# A nanobody against the strand surface of a CapF domain protein

The surface covered by this binder consisted mostly of β-strands, with many hydrophobic side chains and charged loops along its margins. It belonged to the capsular polysaccharide assembling protein CapF C-terminal domain-containing protein from a Candidatus Woesearchaeota archaeon. All structures were computer models, and every effect on binding was an estimate with no experiment behind it.

Target sequence: MLQIKRIKSVFEDDRGAIFDLVDKEKISHIGMIISKKGSVRGNHFHKDAKQITYILSGKIELTAKDVSMEGTKPQTIMMEAGDIVTIPSMVAHSLKAIEDTTFLIFTDKQRCDGGYEDDTHKIEL

Starting nanobody (VHH): QVQLQESGGGLVQAGGSLRLSCAASGSIDSNAVFGWYRQAPGKQRELVAVIFGELTNYADSVKGRFTISRDNAKNTVYLQMDSLRPEDTAVYYCNALVFAPYVQQYWGQGTQVTVSS

Numbering ran sequentially along each chain and followed no antibody scheme. At the outset, the binder's CDR3 and the framework after it ran alongside target residues R15 to V22, joined to them by backbone hydrogen bonds. CDR2 lay over target I30, M32 and I34. Each step made replacements in the working design, the best so far, and was judged against it.

## The paired strand of CDR3

The first step was Q to R at position 105. The binder's glutamine made a backbone hydrogen bond with target F19, rested against L21 and hydrogen-bonded to Y54. Computed binding went down sharply, and the starting design stayed. The variant had no reliable placement on the target, so its contacts could not be read, but a long, charged side chain probably suited these greasy surroundings poorly.

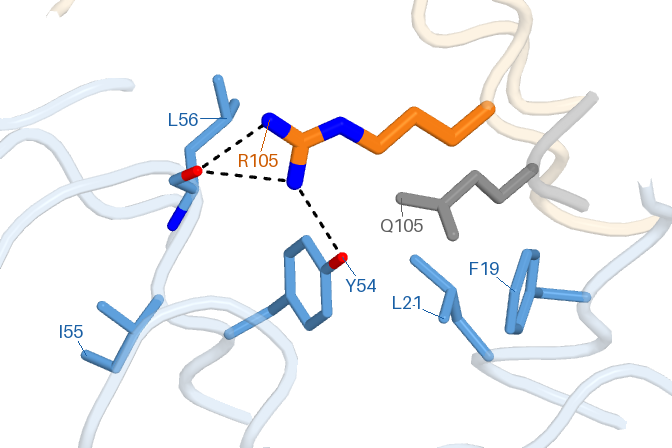
Q to R at position 105 near target F19, L21 and Y54, with the old side chain gray, the new one orange and target residues blue. In every panel, a dashed line is a polar contact in that particular model; some don't hold up in repeat predictions, and the text doesn't count them.

Next came Q to V at position 104 with Q to P at position 105. Binder Q104 touched and hydrogen-bonded to target D20, while Q105 held F19, L21 and Y54. The pair underperformed badly in silico and was dropped, having yielded no trustworthy complex. Valine cannot make a side-chain hydrogen bond, and proline lacks the backbone NH used in strand pairing. Either loss could have mattered.

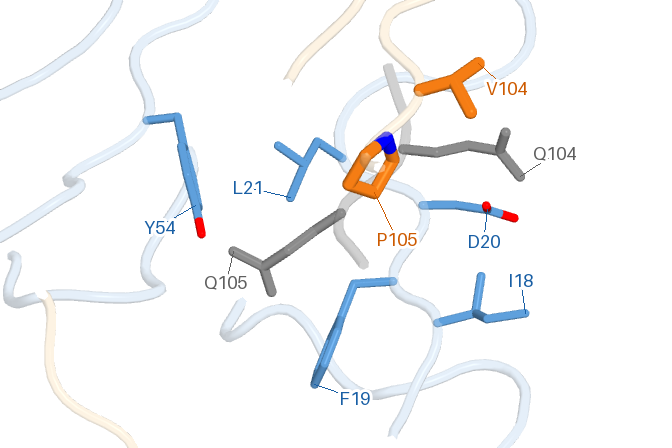
Q to V at position 104 and Q to P at position 105, beside target F19, D20, L21 and Y54.

The following replacement was V to I at position 103. The valine paired its backbone with target L21 and V22, and its side chain nestled against those residues and F106. Predicted affinity was essentially unchanged, so valine remained. Isoleucine kept the same contacts, suggesting room for a slightly larger β-branched residue. Elsewhere, binder K63 came near the like-charged target K36.

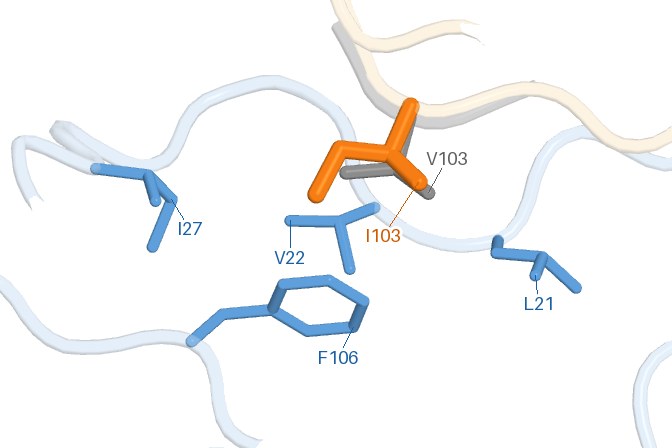
V to I at position 103 among target L21, V22, I27 and F106.

## Aromatic rings around target I30

In CDR2, F to Y at position 52 altered a ring that lay on target I30 and M32. The modelled interaction got much weaker, and phenylalanine was kept. No dependable pose emerged. The only addition was a hydroxyl, which may have been crowded or left without a partner on this nonpolar patch.

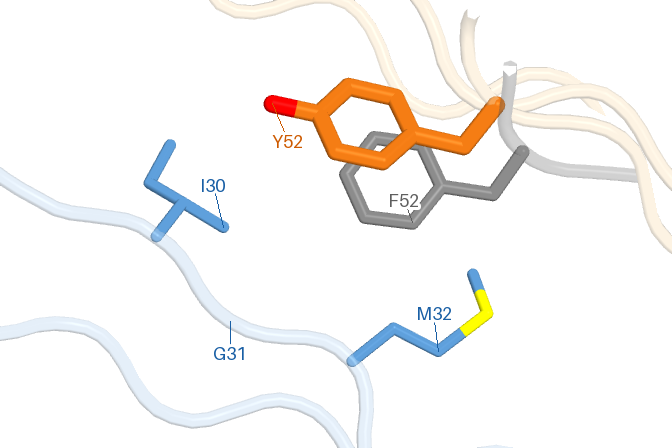
F to Y at position 52 beside target I30, G31 and M32.

In CDR3, F to R at position 99 exchanged the ring that touched target I30 and F106. This was expected to reduce affinity greatly and was discarded. The model could not settle on a bound arrangement, plausibly because a charge had replaced a hydrophobic contact.

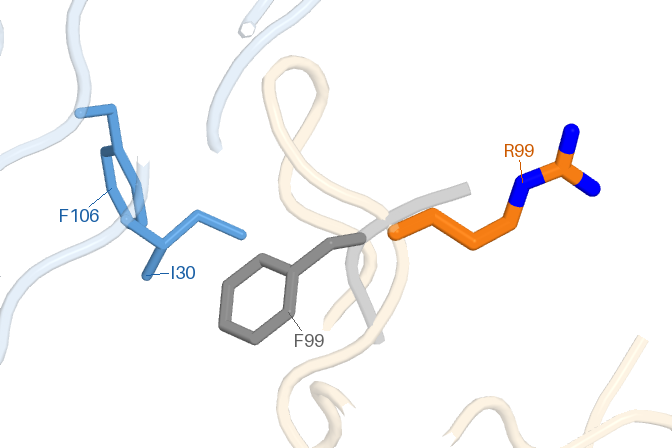
F to R at position 99, overlaid on the working design's pose near target I30 and F106.

The same phenylalanine, against target I30 and F106, was then changed by F to D at position 99. Computed binding fell steeply, leaving the working design as it was. This complex was also too uncertain to inspect. Since both charges had fared badly, the likelier problem was the loss of the ring or the cost of burying any charge here.

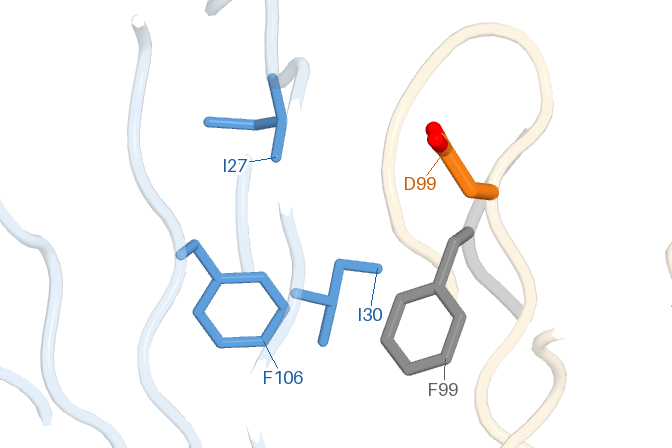
F to D at position 99 near target I27, I30 and F106.

Back in CDR2, F to S at position 52 removed the ring covering target I30 and M32. The variant underperformed by a wide margin in silico, gave no credible pose and was set aside. Serine was probably too small and polar to cover the patch.

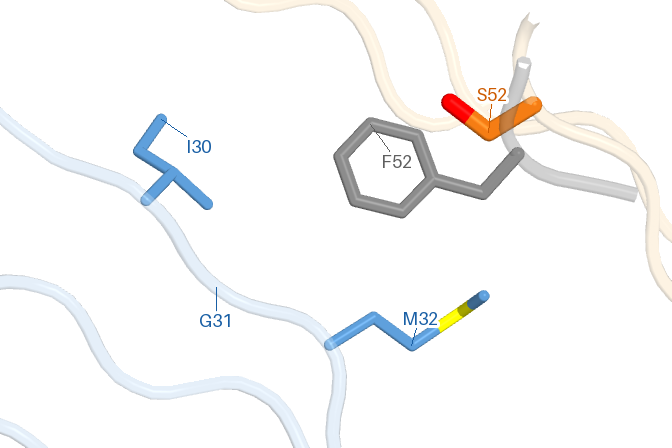
F to S at position 52 beside target I30, G31 and M32.

## Aliphatic side chains near target L21

The next step was V to A at position 103, where the binder's valine touched target L21, V22 and F106 and made backbone bonds to the first two. The modelled interaction got weaker, so valine stayed. Alanine kept the backbone bonds but otherwise touched only V22, and binder Y102 picked up target D23. Strand pairing apparently could not make up for an underfilled hydrophobic site.

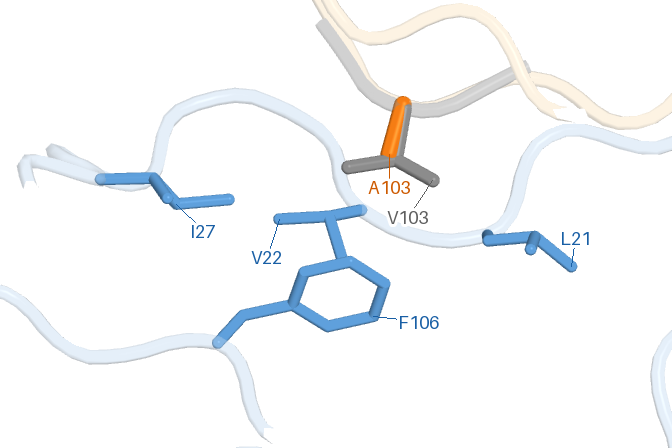
V to A at position 103 among target L21, V22, I27 and F106.

L to I at position 97 reshaped a CDR3 side chain that sat against target L21 and Y54. Computed binding went up, and this variant became the working design. Isoleucine kept both partners and added target L104. Binder V33 also reached L104, and binder F52 reached target G31. Moving the branch closer to the backbone seemed to seat the binder more snugly without adding bulk.

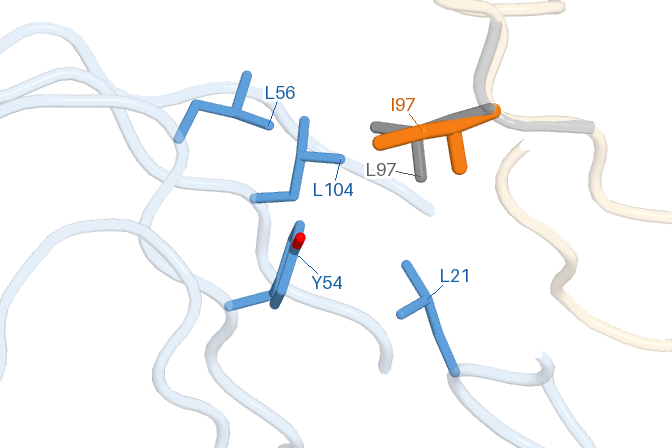
L to I at position 97 among target L21, Y54, L56 and L104.

Then came V to L at position 103, again replacing the residue that paired with target L21 and V22 and touched F106. It was expected to reduce affinity and was not adopted. Leucine reached the same side chains, but the backbone bonds disappeared. Binder V33 lost target M32, binder I97 lost L104, and binder Y102 traded D20 for K24. Given that isoleucine had been tolerated, β-branching probably helped this position hold its strand geometry.

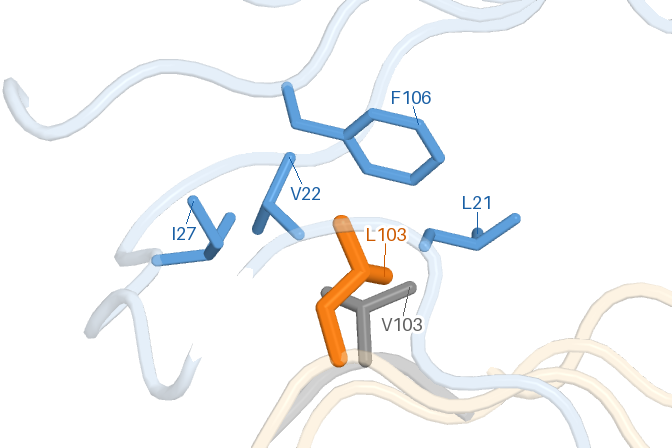
V to L at position 103 among target L21, V22, I27 and F106.

## CDR2 and the CDR3 turn

One step combined F to L at position 52 with Y to V at position 102. The binder's phenylalanine covered target I30, G31 and M32, and its tyrosine touched D20, V22 and D23. Computed binding held about level, and neither replacement was carried forward.

Leucine retained target I30 and M32, while valine retained D20 and D23. Among other shifts, binder I97 gained target F106 as binder F99 lost it. Position 52 thus seemed able to use a nonaromatic hydrophobe, although opposing effects of the two replacements could have cancelled.

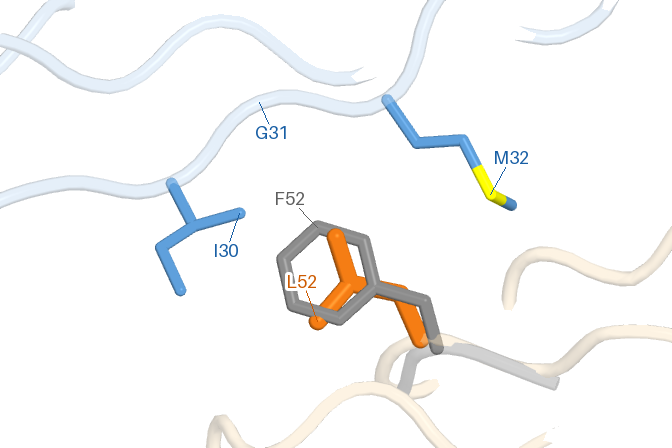
F to L at position 52 beside target I30, G31 and M32.

F to W at position 99 was made together with V to W at position 103. The old residues shared target F106, with binder F99 also touching I30 and binder V103 paired with L21 and V22. The variant underperformed in silico and was dropped. W99 found no lasting contact, whereas W103 kept the backbone bonds and spread over target V22, I27, I30 and F106. The large rings may have competed for space, but their separate effects were unknown.

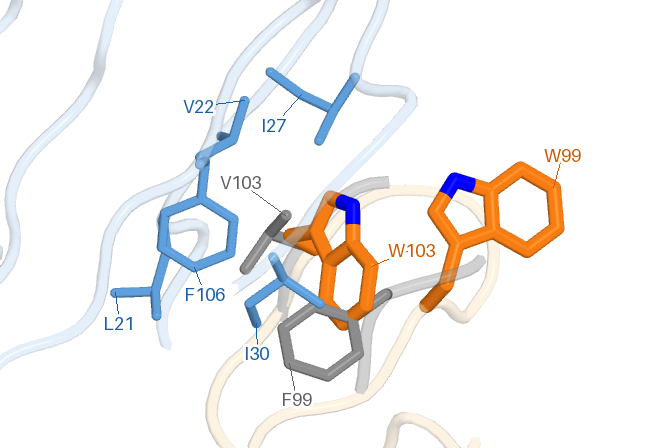
F to W at position 99 and V to W at position 103, near target L21, V22, I27, I30 and F106.

L to M at position 55 changed a CDR2 residue resting on target M32 and I34. The modelled interaction was about as strong as before, and leucine stayed. Methionine touched the same residues, though binder V33 lost target M32. Either flexible hydrophobe appeared adequate here.

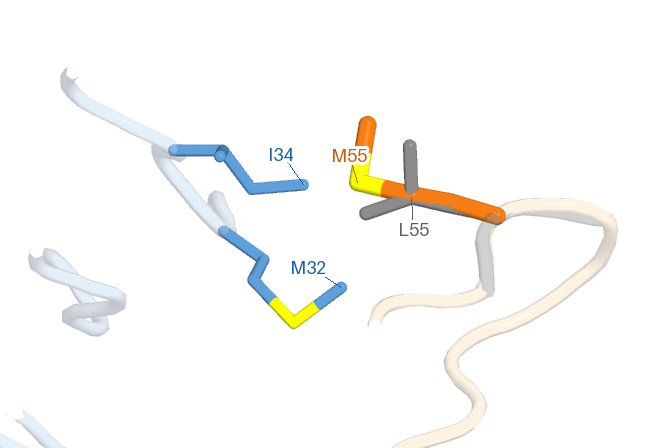
L to M at position 55 next to target M32 and I34.

The next step joined V to L at position 103 with Q to M at position 105. Valine contacted target L21, V22 and F106, and glutamine contacted F19, L21 and Y54. Computed binding went down, so both were left behind. Binder L103 kept its backbone bond to target L21 but lost the one to V22. Binder M105 kept the bond to F19 and lay against F19, L21 and Y54, without glutamine's side-chain hydrogen bond. Leucine had already lowered predicted affinity alone, so this result said little about methionine.

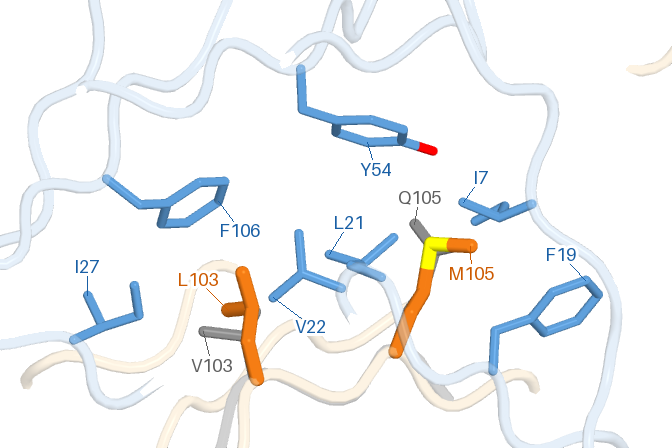
V to L at position 103 and Q to M at position 105, near target F19, L21, V22, Y54 and F106.

F to Y at position 99 added a hydroxyl to the ring touching target I30 and F106. The modelled interaction got stronger, and tyrosine entered the working design. The ring now lay along target I27, S28 and I30, while binder I97 took up the contact with F106. Binder P101 met target K26 and formed a backbone hydrogen bond with I27. These gains apparently outweighed the loss of binder V33's contact with M32 and Y102's with D20. Tyrosine probably suited a boundary between hydrophobic surface and polar backbone.

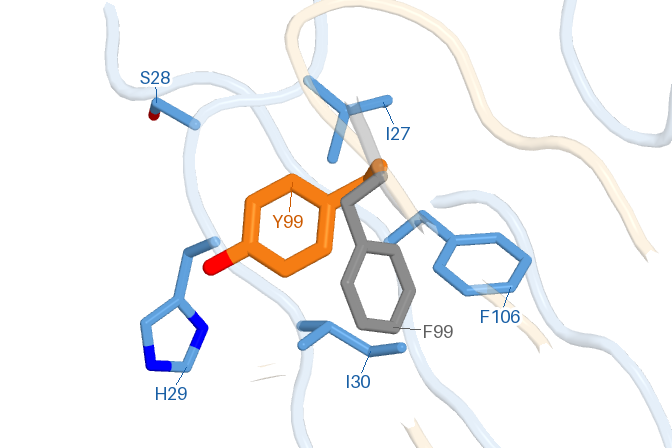
F to Y at position 99 near target I27, S28, I30 and F106.

## The strand edge and the sheet face

Q to P at position 104 was paired with Y to W at position 106. The binder's glutamine hydrogen-bonded to target D20, and its tyrosine leaned on I18. The combination was expected to reduce affinity severely and was rejected, with no convincing complex to examine. Proline would have removed the D20 bond and might have distorted the strand, though the larger tryptophan could also have contributed.

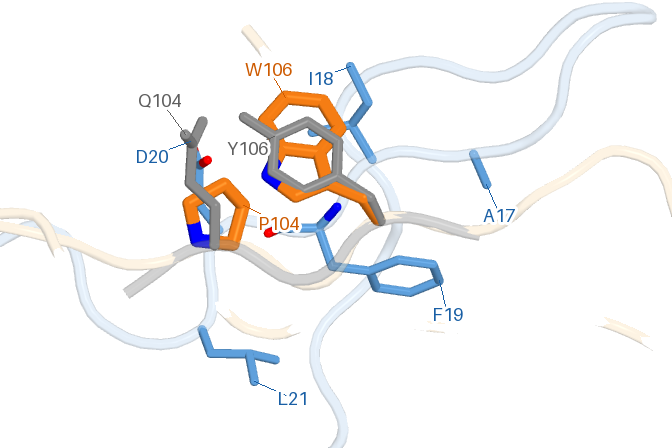
Q to P at position 104 and Y to W at position 106, overlaid on the working design's pose beside target I18, F19 and D20.

Another step made N to T at position 57 and I to W at position 97. Binder N57 touched target I34 and hydrogen-bonded to T102, while binder I97 sat among L21, Y54, L104 and F106. Computed binding dropped heavily, and the working design stood. The binder's position was left unresolved. Tryptophan may have overfilled an enclosed site, or the shorter threonine may have missed T102.

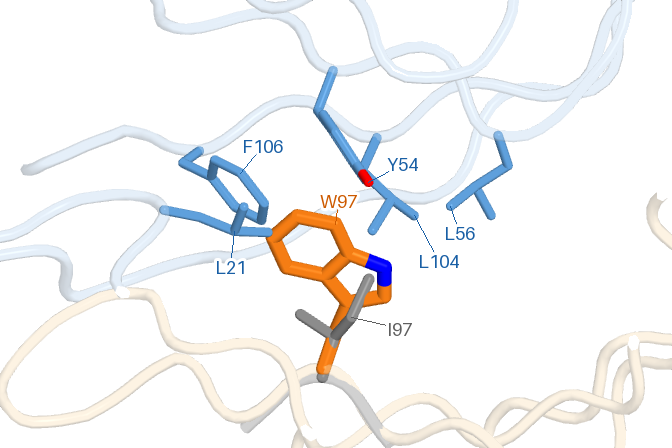
I to W at position 97, overlaid on the working design's pose among target L21, Y54, L104 and F106.

F to L at position 52 was then combined with Q to M at position 105. Phenylalanine covered target I30, G31 and M32, while glutamine touched L21 and hydrogen-bonded to Y54 and the F19 backbone. This variant outperformed the working design in silico, and both replacements were kept.

Binder L52 rested on target G31 and M32. Binder M105 preserved the backbone bond and lay against F19 and L21, giving up the bond to Y54. Binder Y99 gained a hydrogen bond to the backbone of target S28. Better hydrophobic fit was a plausible reason, but neither replacement had been tried alone, so the credit belonged to the pair.

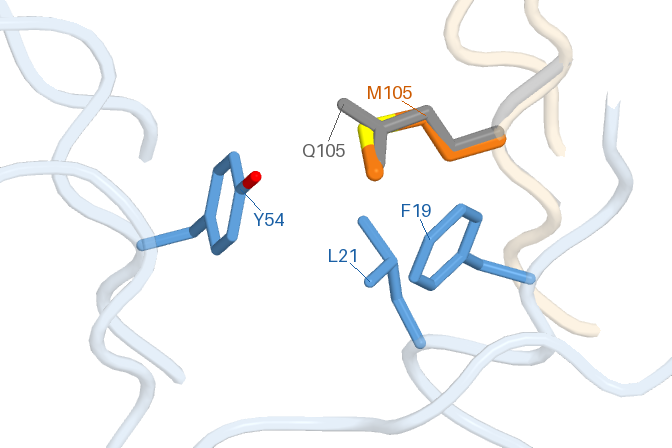
Q to M at position 105 beside target F19, L21 and Y54.

## The whole interface

That last variant was the best overall. It carried L52, I97, Y99 and M105, had a confidently modelled interface, and was predicted to bind far better than the starting nanobody.

Final sequence: QVQLQESGGGLVQAGGSLRLSCAASGSIDSNAVFGWYRQAPGKQRELVAVILGELTNYADSVKGRFTISRDNAKNTVYLQMDSLRPEDTAVYYCNAIVYAPYVQMYWGQGTQVTVSS

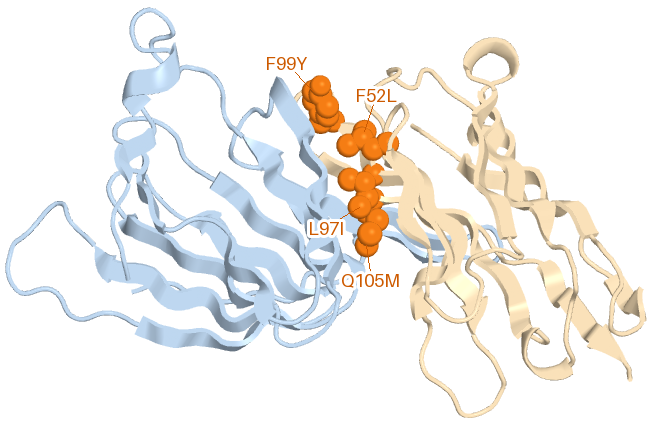
The final complex, with the target pale blue, the binder pale orange and the side chains that differ from the start as orange spheres.

The predictions favored a binder that paired with the target's strand edge, through backbone bonds from binder positions 103, 105, 107 and 109 to the stretch from target R15 to V22. Position 103 did best with valine or isoleucine, and position 97 with isoleucine among target L21, Y54, L104 and F106. Position 99 favored tyrosine, whose ring could cover target I27 and I30 while it hydrogen-bonded to S28.

Around target M32, the models preferred nonpolar side chains: phenylalanine or leucine at binder position 52, and leucine or methionine at 55. Methionine at 105 did well in combination with leucine at 52. Binder Q104 and N57 retained their hydrogen bonds to target D20 and T102, though their value was never isolated.

The predictions argued against charge at binder position 99, arginine at 105, tyrosine or serine at 52, and alanine or leucine at 103. Proline in the paired strand and added tryptophans also looked unfavorable, although that evidence came only from combined replacements.